Student: The target is a bacterial ferrous iron transporter FeoA-like domain-containing protein.

Target sequence: MPHADPRSARNGRGRLVSTPVATPSLDQLRPGGRGRITRIDGEDGLVQRLMEMGLLEGEEVEVVGFAPMGDPMEVRLGDYRLSLRRVEAARVHVEPL

Starting binder: PSVVRRVIRKAKEILREILGGEVLEIELIAREGDIFTLYVRLKGEESRTPFVVDKDGKLYFRQ

Predicted starting complex, target first:
């Protein structure tokens, strides 16, 4: 017996398109927002410095707040905090929690 | 745990013993290799106090 499945029966014209995964950067979270670091963009000395300060894949990070002018921002990594320029935080991609 | 997390944990223990107060907040200000500069705020104080520690928790705070 034929099985009719219009979604699956296309001749390949319509590829499956999942909703794009929104991978916000750390600077896009609101105060109190939490995320798990998924990647850090770049291979330069700035990225190395961020990783040395503890911004590593798999780590949970919370946005504490922003300075009055909107930059820098302060984040929490477990028992300590860091101040980050927004351009630095923009390199840090997170999965919101 | 990361090296930074381990250093912070050791620093909290030592600072609590030396200062006699509860550590409320620590900010990592700078890292130069295995030397860490921290701002520490104790319970009941508004000011933050700078400390320099190494990866083993040895204090290098200068008067």
């Amino acid at each position: 017996m034929p099985h009719a499945d219009p979604r699956s029966a296309r001749n390949g014209r319509g590829r499956l398109v999942s909703t794009p995964v929104a991978t916000p950067s750390l600077d896009q979270l609101r105060p109190g927002g939490r995320g798990r670091i998924t990647r850090i963009d770049g291979e330069d000395g700035l990225v190395q410095r961020l990783m040395e300060m503890g911004l590593l894949e798999g780590e949970e990070v919370e946005v504490v707040g922003f300075a009055p002018m909107g930059d820098p921002m302060e984040v929490r990594l477990g028992d300590y905090r860091l101040s980050l320029r927004r351009v630095e935080a923009a390199r840090v991609h997170v999965e919101p929690l | 745990p990361s090296v930074v997390r381990r250093v912070i944990r050791k620093a909290k223990e030592i600072l609590r013993e030396i200062l006699g107060g509860e550590v409320l907040e620590i900010e990592l200000i700078a890292r130069e290799g295995d030397i860490f500069t921290l701002y520490v705020r104790l319970k009941g104080e508004e000011s933050r106090t700078p400390f320099v520690v190494d990866k083993d928790g040895k204090l290098y705070f200068r008067q």

Tutor: Structures and outcomes alike are computed, so each verdict comes from a prediction rather than an assay.

Student: The first trial changes the binder by p.Val4Pro + p.Ile8Val + p.Ile26Val. All three original residues rest against target Tyr80; Ile8 also touches target Asp79, and Ile26 pairs its backbone with target Arg81. What happens?

Tutor: This is predicted to be very harmful, and no reliable binding arrangement emerges. Proline lacks a backbone NH and may disturb the binder's first helix, while both valines offer less surface for packing.

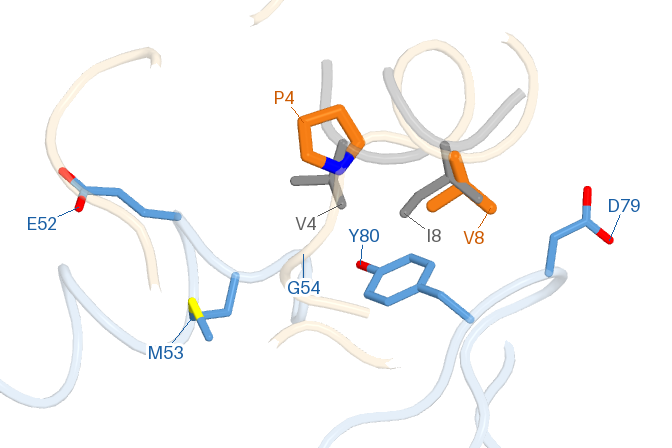
Mutations p.Val4Pro + p.Ile8Val are overlaid on the earlier pose near target Asp79 and Tyr80, with old side chains gray, new ones orange and target residues blue. Throughout, dashed lines are the polar contacts of just the one model drawn; only those that persist from model to model count as bonds in the text.

Student: What about p.Glu25Ile + p.Arg31Tyr, on the binder's first strand? Glu25 forms a salt bridge with target Arg81, and Arg31 hydrogen-bonds to the backbone of target Glu52.

Tutor: The pair is predicted to be strongly harmful. The binder cannot be placed with confidence, perhaps because two charged contact residues go at once.

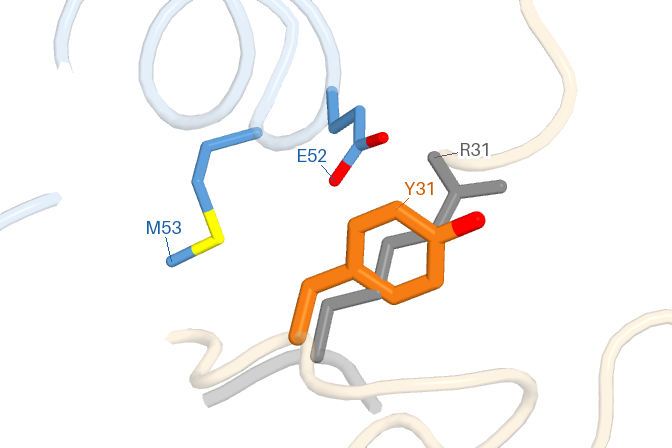
Mutation p.Arg31Tyr is overlaid near target Glu52 and Met53.

Student: Next is p.Arg5His + p.Lys12Arg, in the helix. Arg5 forms a salt bridge with target Glu59, and Lys12 with target Asp79.

Tutor: This is predicted to be helpful and becomes the best design so far. His5 hydrogen-bonds to target Glu59 and Asp79 and lies against target Leu77 and Tyr80. Arg12 bonds to the Asp79 backbone, though binder Ile26 loses its Tyr80 contact. The broader fit at position 5 may outweigh the lost salt bridges, but neither mutation is tested alone.

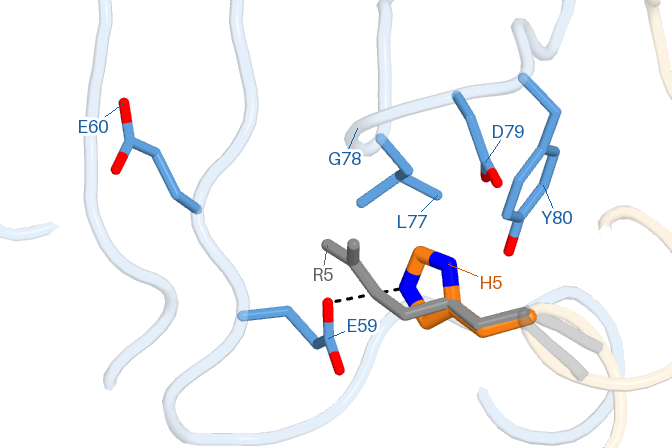
Mutation p.Arg5His appears with target Glu59, Leu77, Asp79 and Tyr80.

Student: Building on that, what does p.Val4Pro + p.Glu25Asp do? Val4 now touches target Met53 and Tyr80, and Glu25 still pairs with target Arg81.

Tutor: It is predicted to be very harmful, leaving no dependable pose. Proline in the helix is again a suspect, though the shorter acid could contribute.

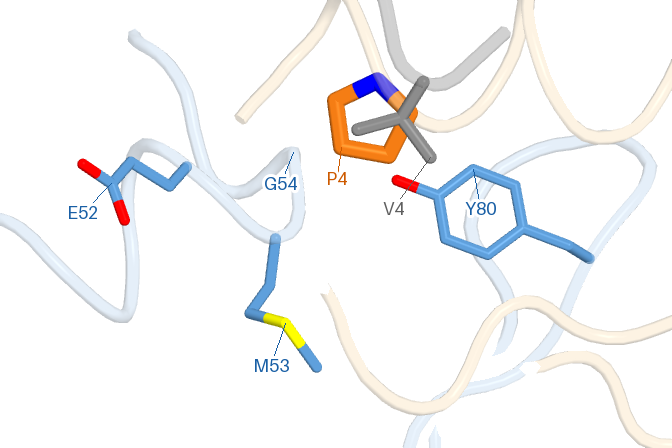
Mutation p.Val4Pro is overlaid near target Met53 and Tyr80.

Student: And p.Val4Pro + p.Ile8Val, replacing two residues that meet target Tyr80?

Tutor: This too is predicted to be severely harmful, with the binder's placement uncertain. All three proline variants fare badly, which suggests a helix problem without isolating it.

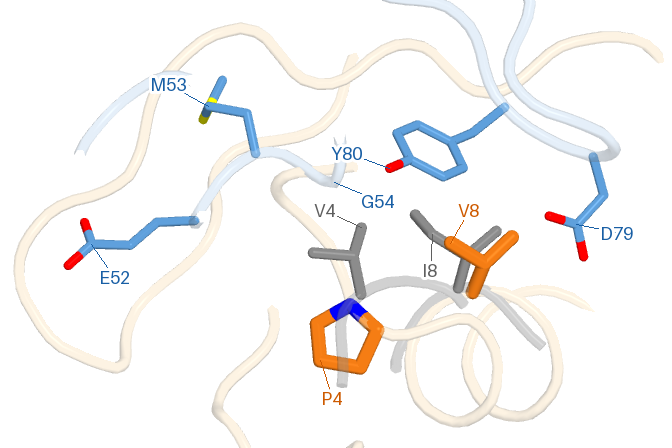
Mutations p.Val4Pro + p.Ile8Val are overlaid near target Met53, Asp79 and Tyr80.

Student: Consider p.Arg9His + p.Glu25Arg + p.Leu28Met. Arg9 grazes target Asp79, Glu25 pairs with target Arg81, and Leu28 nestles among target Met53, Tyr80 and Leu82.

Tutor: Together they are predicted to be very harmful, and no convincing complex forms. Arginine at 25 probably repels Arg81, and methionine may fit the hydrophobic patch less well.

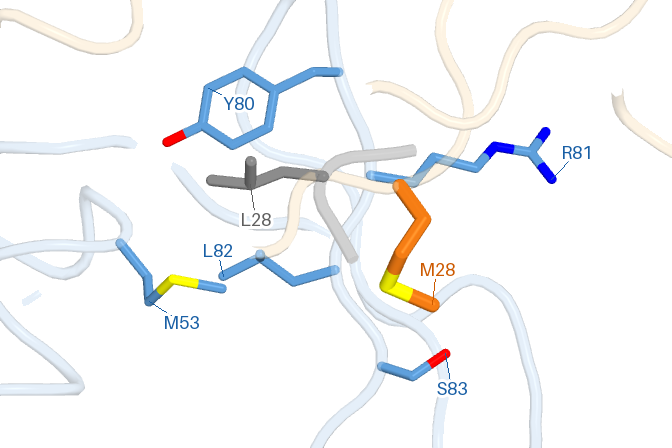
Mutation p.Leu28Met is overlaid among target Met53, Tyr80 and Leu82.

Student: How does p.His5Met + p.Leu28Lys fare? His5 bonds to target Glu59 and Asp79, while Leu28 covers that hydrophobic patch.

Tutor: It is predicted to be strongly harmful, without a trustworthy pose. Methionine cannot donate histidine's hydrogen bonds, and burying a charged lysine is probably costly.

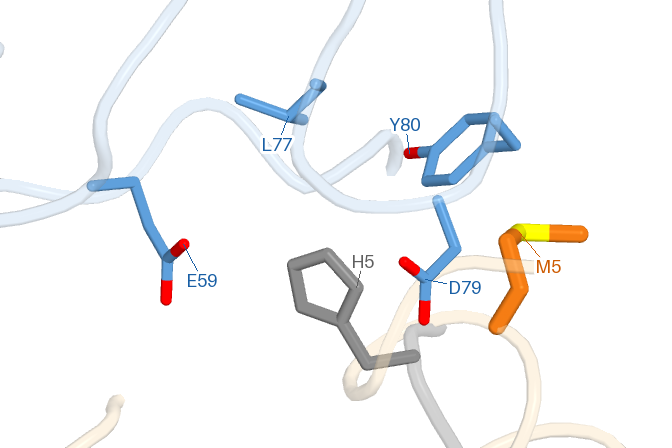
Mutation p.His5Met appears with target Glu59, Asp79 and Tyr80.

Student: Then comes p.Ile8Val + p.Glu25Asp + p.Arg48Pro. Ile8 touches target Asp79 and Tyr80, Glu25 pairs with target Arg81, and Arg48, in a binder loop, sits near that same arginine.

Tutor: The combination is predicted to be helpful, and all three are carried forward. Val8 keeps both contacts, Asp25 forms salt bridges with target Arg76 and Arg81, and Pro48 makes no lasting contact. Binder Glu27 trades a hydrogen bond to target Ser83 for a salt bridge with Arg81. Removing a competing positive charge plausibly lets the acids engage better. Since Val8 and Asp25 are tolerated here, Pro4 looks more responsible for the earlier losses.

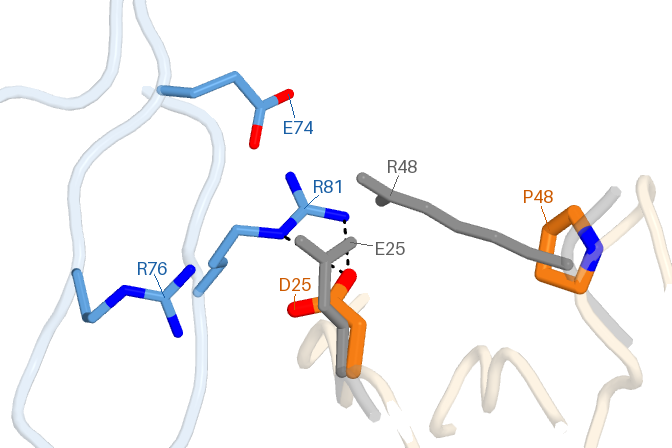
Mutations p.Glu25Asp + p.Arg48Pro appear with target Glu74, Arg76 and Arg81.

Student: What of p.Val8Arg + p.Arg12Tyr + p.Leu28Phe? Val8 and Leu28 both touch target Tyr80, and Arg12 bonds to the backbone of target Asp79.

Tutor: These are predicted to be very harmful. No clear pose results, possibly because larger side chains at 8 and 28 crowd Tyr80.

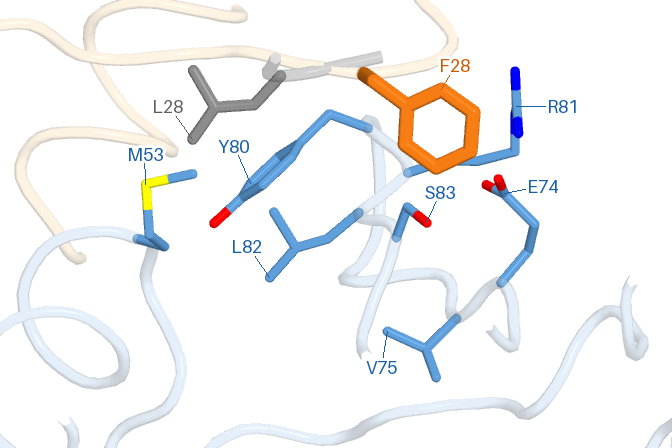
Mutation p.Leu28Phe is overlaid among target Met53, Tyr80 and Leu82.

Student: And p.His5Gln + p.Val8Ile + p.Pro48Lys? His5 contacts target Glu59, Leu77, Asp79 and Tyr80, Val8 touches the last two, and Pro48 has no regular partner.

Tutor: This is predicted to be harmful, though less drastically. Gln5 keeps only the Glu59 hydrogen bond, Ile8 retains valine's contacts, and Lys48 puts positive charge back beside target Arg81. Repulsion, sparser contacts at 5, or both could explain it.

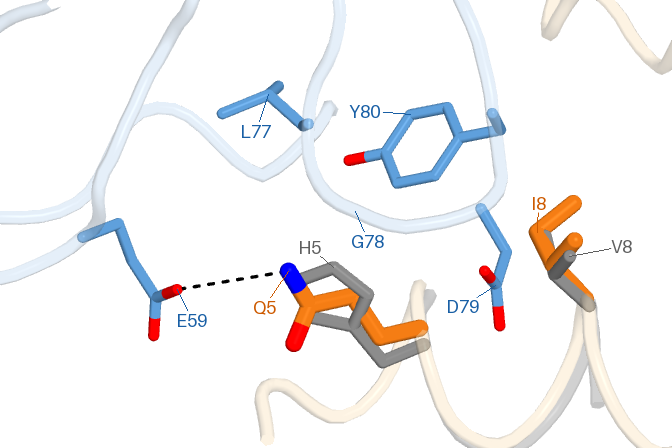
Mutations p.His5Gln + p.Val8Ile appear with target Glu59, Asp79 and Tyr80.

Student: The next trial is p.Arg12Met + p.Asp25Leu + p.Ala30Asp. Arg12 bonds to target Asp79, Asp25 bridges target Arg76 and Arg81, and Ala30 brushes target Met53.

Tutor: It is predicted to be severely harmful, and the placement is unresolved. Leucine cannot form salt bridges, nor can methionine replace arginine's hydrogen bond, so lost polar contacts are a likely cause.

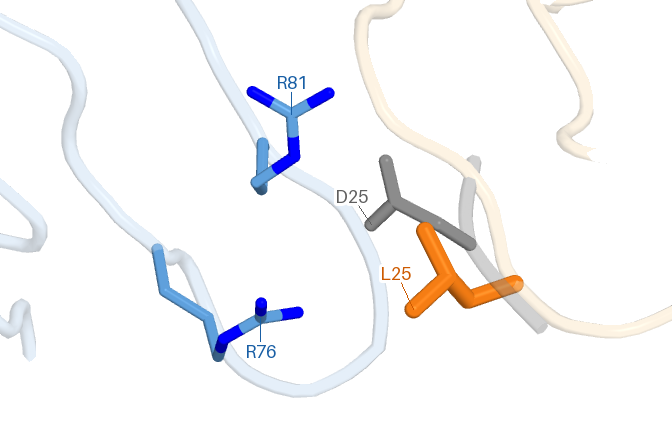
Mutation p.Asp25Leu is overlaid beside target Arg76 and Arg81.

Student: What about p.Arg9Glu + p.Arg12Leu? Arg9 only skims target Asp79, whereas Arg12 bonds to its backbone.

Tutor: The pair is predicted to be very harmful. Neither new residue holds a target contact, and the binder shifts: its Val3 and Val4 make backbone bonds with target Glu52, while its His5 loses both hydrogen bonds. This helix face probably benefits from positive charge near the acidic Asp79.

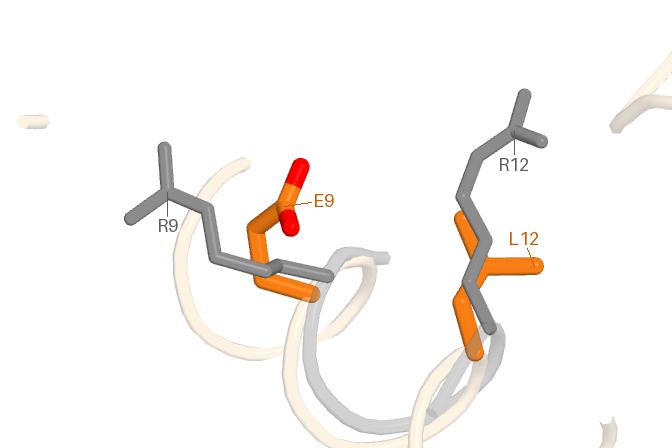
Mutations p.Arg9Glu + p.Arg12Leu are shown with the old binder overlaid on the new pose and no target residue near enough to draw.

Student: And p.His5Tyr + p.Arg12His? Both old residues hydrogen-bond to target Asp79, and His5 also to target Glu59.

Tutor: They are predicted to be strongly harmful. Tyr5 only grazes target Asp79 and Tyr80, and His12 scarcely reaches Asp79. Tyrosine may be too bulky at 5, and histidine too short at 12.

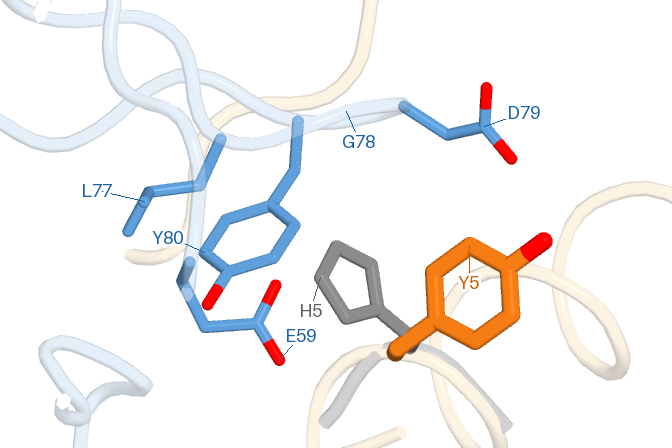
Mutation p.His5Tyr appears with target Glu59, Asp79 and Tyr80.

Student: How about p.Glu27Gln + p.Arg31Tyr? Glu27 pairs with target Arg81 but lies near the like-charged target Glu74; Arg31 bonds to the backbone of target Glu52.

Tutor: This is predicted to be very harmful. Gln27 hydrogen-bonds to Arg81, and Tyr31 moves onto target Arg49 and Met53. Binder Arg12 gains a salt bridge with target Asp79, but binder His5 loses its hydrogen bonds and Leu28 leaves target Tyr80. Any relief of repulsion seems outweighed by a disturbed fit.

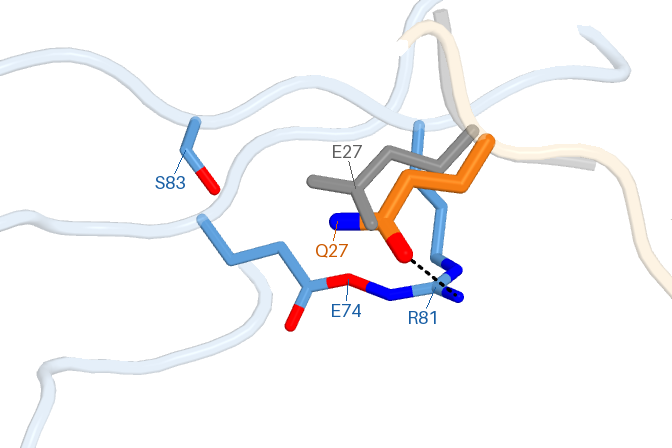
Mutation p.Glu27Gln appears with target Glu74, Arg81 and Ser83.

Student: Next is p.Val8Met + p.Arg12Tyr + p.Ile26Leu. Val8 and Ile26 both touch target Tyr80 at this stage, and Arg12 bonds to target Asp79.

Tutor: The set is predicted to be severely harmful. Met8 and Leu26 still meet Tyr80, but Tyr12 has no stable contact. Although binder Arg9 gains a salt bridge to Asp79, binder Val4, His5 and Leu28 lose contacts with target Tyr80, Asp79 and Leu82, respectively. The altered shapes may unsettle their neighbours.

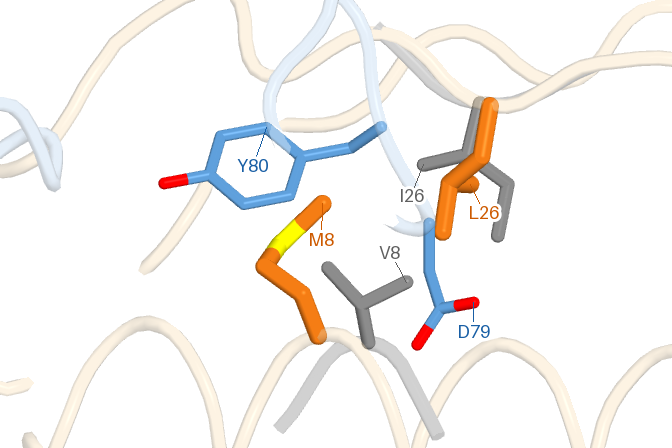
Mutations p.Val8Met + p.Ile26Leu appear with target Asp79 and Tyr80.

Student: What does p.Leu28Val + p.Arg31Lys do? Leu28 touches target Met53, Tyr80 and Leu82, and Arg31 bonds to target Glu52.

Tutor: Conservative as it looks, it is predicted to be very harmful. Val28 no longer reaches Met53, Lys31 touches Glu52 without the hydrogen bond, and binder His5 loses its bond to target Asp79. Reach and shape apparently matter beyond hydrophobicity and charge.

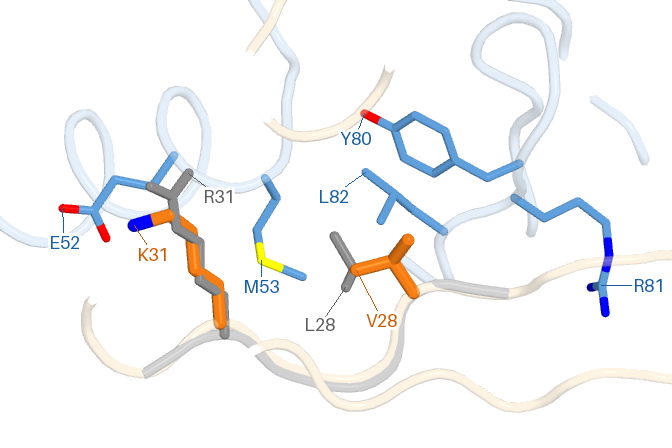
Mutations p.Leu28Val + p.Arg31Lys appear with target Glu52, Met53, Tyr80 and Leu82.

Student: And p.His5Asn + p.Glu27Phe + p.Arg31Glu? The old residues' partners include target Glu59, Arg81 and Glu52, respectively.

Tutor: This is predicted to be strongly harmful, yielding no credible pose. Phenylalanine cannot keep the salt bridge, and Glu31 may repel Glu52; asparagine's share is unclear.

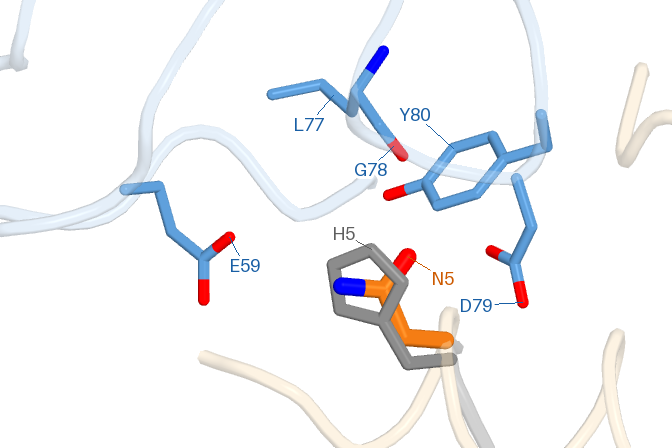
Mutation p.His5Asn is overlaid near target Glu59, Asp79 and Tyr80.

Student: What about p.His5Gln + p.Tyr60Leu? His5 bonds to target Glu59 and Asp79, while Tyr60, in a binder loop, has no persistent target contact.

Tutor: The pair is predicted to be helpful, giving a new best design so far. Gln5 bonds to Glu59 and rests on target Tyr80, and Leu60 stays out of regular contact. These contacts do not explain the gain. Gln5 also appears in an earlier losing variant, so its companions seem to matter.

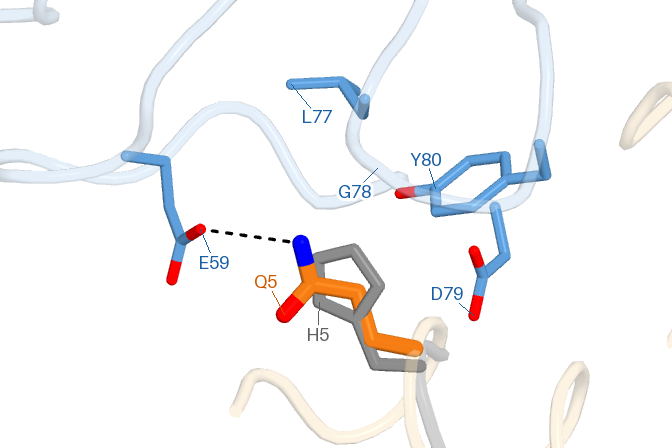
Mutation p.His5Gln appears with target Glu59, Asp79 and Tyr80.

Student: And p.Asp25Asn + p.Ile26Val + p.Leu28Lys? Asp25 bridges target Arg76 and Arg81, while Ile26 and Leu28 touch target Tyr80 and pair with the Arg81 backbone.

Tutor: It is predicted to be very harmful, with no reliable placement. Neutralizing the acid and putting charge into the hydrophobic patch probably both cost something.

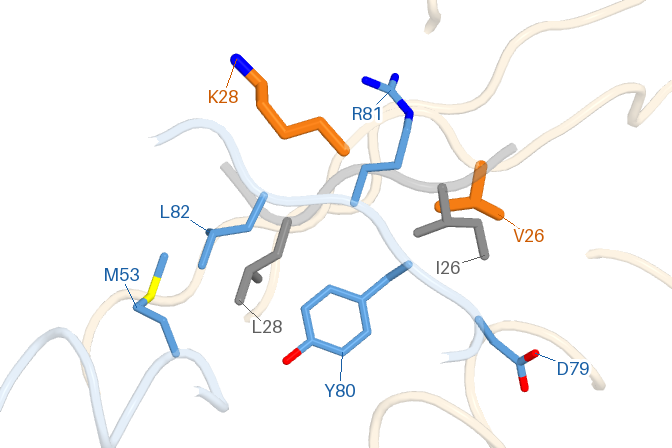
Mutations p.Ile26Val + p.Leu28Lys are overlaid near target Met53, Tyr80, Arg81 and Leu82.

Student: Which design is best overall?

Tutor: The one carrying p.Arg5Gln + p.Ile8Val + p.Lys12Arg + p.Glu25Asp + p.Arg48Pro + p.Tyr60Leu. It is predicted to be far better than the start, with a confidently modelled interface.

Final binder: PSVVQRVVRKAREILREILGGEVLDIELIAREGDIFTLYVRLKGEESPTPFVVDKDGKLLFRQ

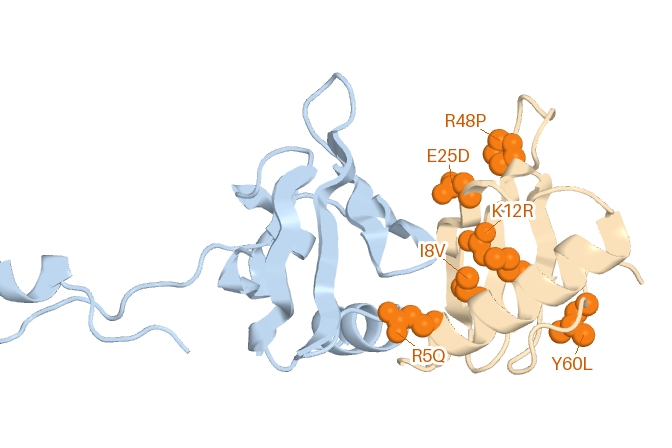
The final complex shows the target in pale blue, the binder in pale orange and side chains changed from the start as orange spheres.

Student: So what does this target want from a binder?

Tutor: The predictions favor a binder strand whose Ile26 and Leu28 pair with the backbone of target Arg81. Aliphatic side chains at binder positions 4, 8, 26 and 28 surround target Tyr80, with Leu28 also reaching target Met53 and Leu82.

Around that core, they favor binder Asp25 facing target Arg76 and Arg81, with binder Glu27 also engaging Arg81. Glutamine or histidine at 5 can bond to target Glu59, and arginines at 12 and 31 reach the backbones of target Asp79 and Glu52.

They disfavor proline at 4, losing the acid at 25, replacing Leu28 or either of those binder arginines, and positive charge at 48. Because every trial combines mutations, these preferences remain inferences.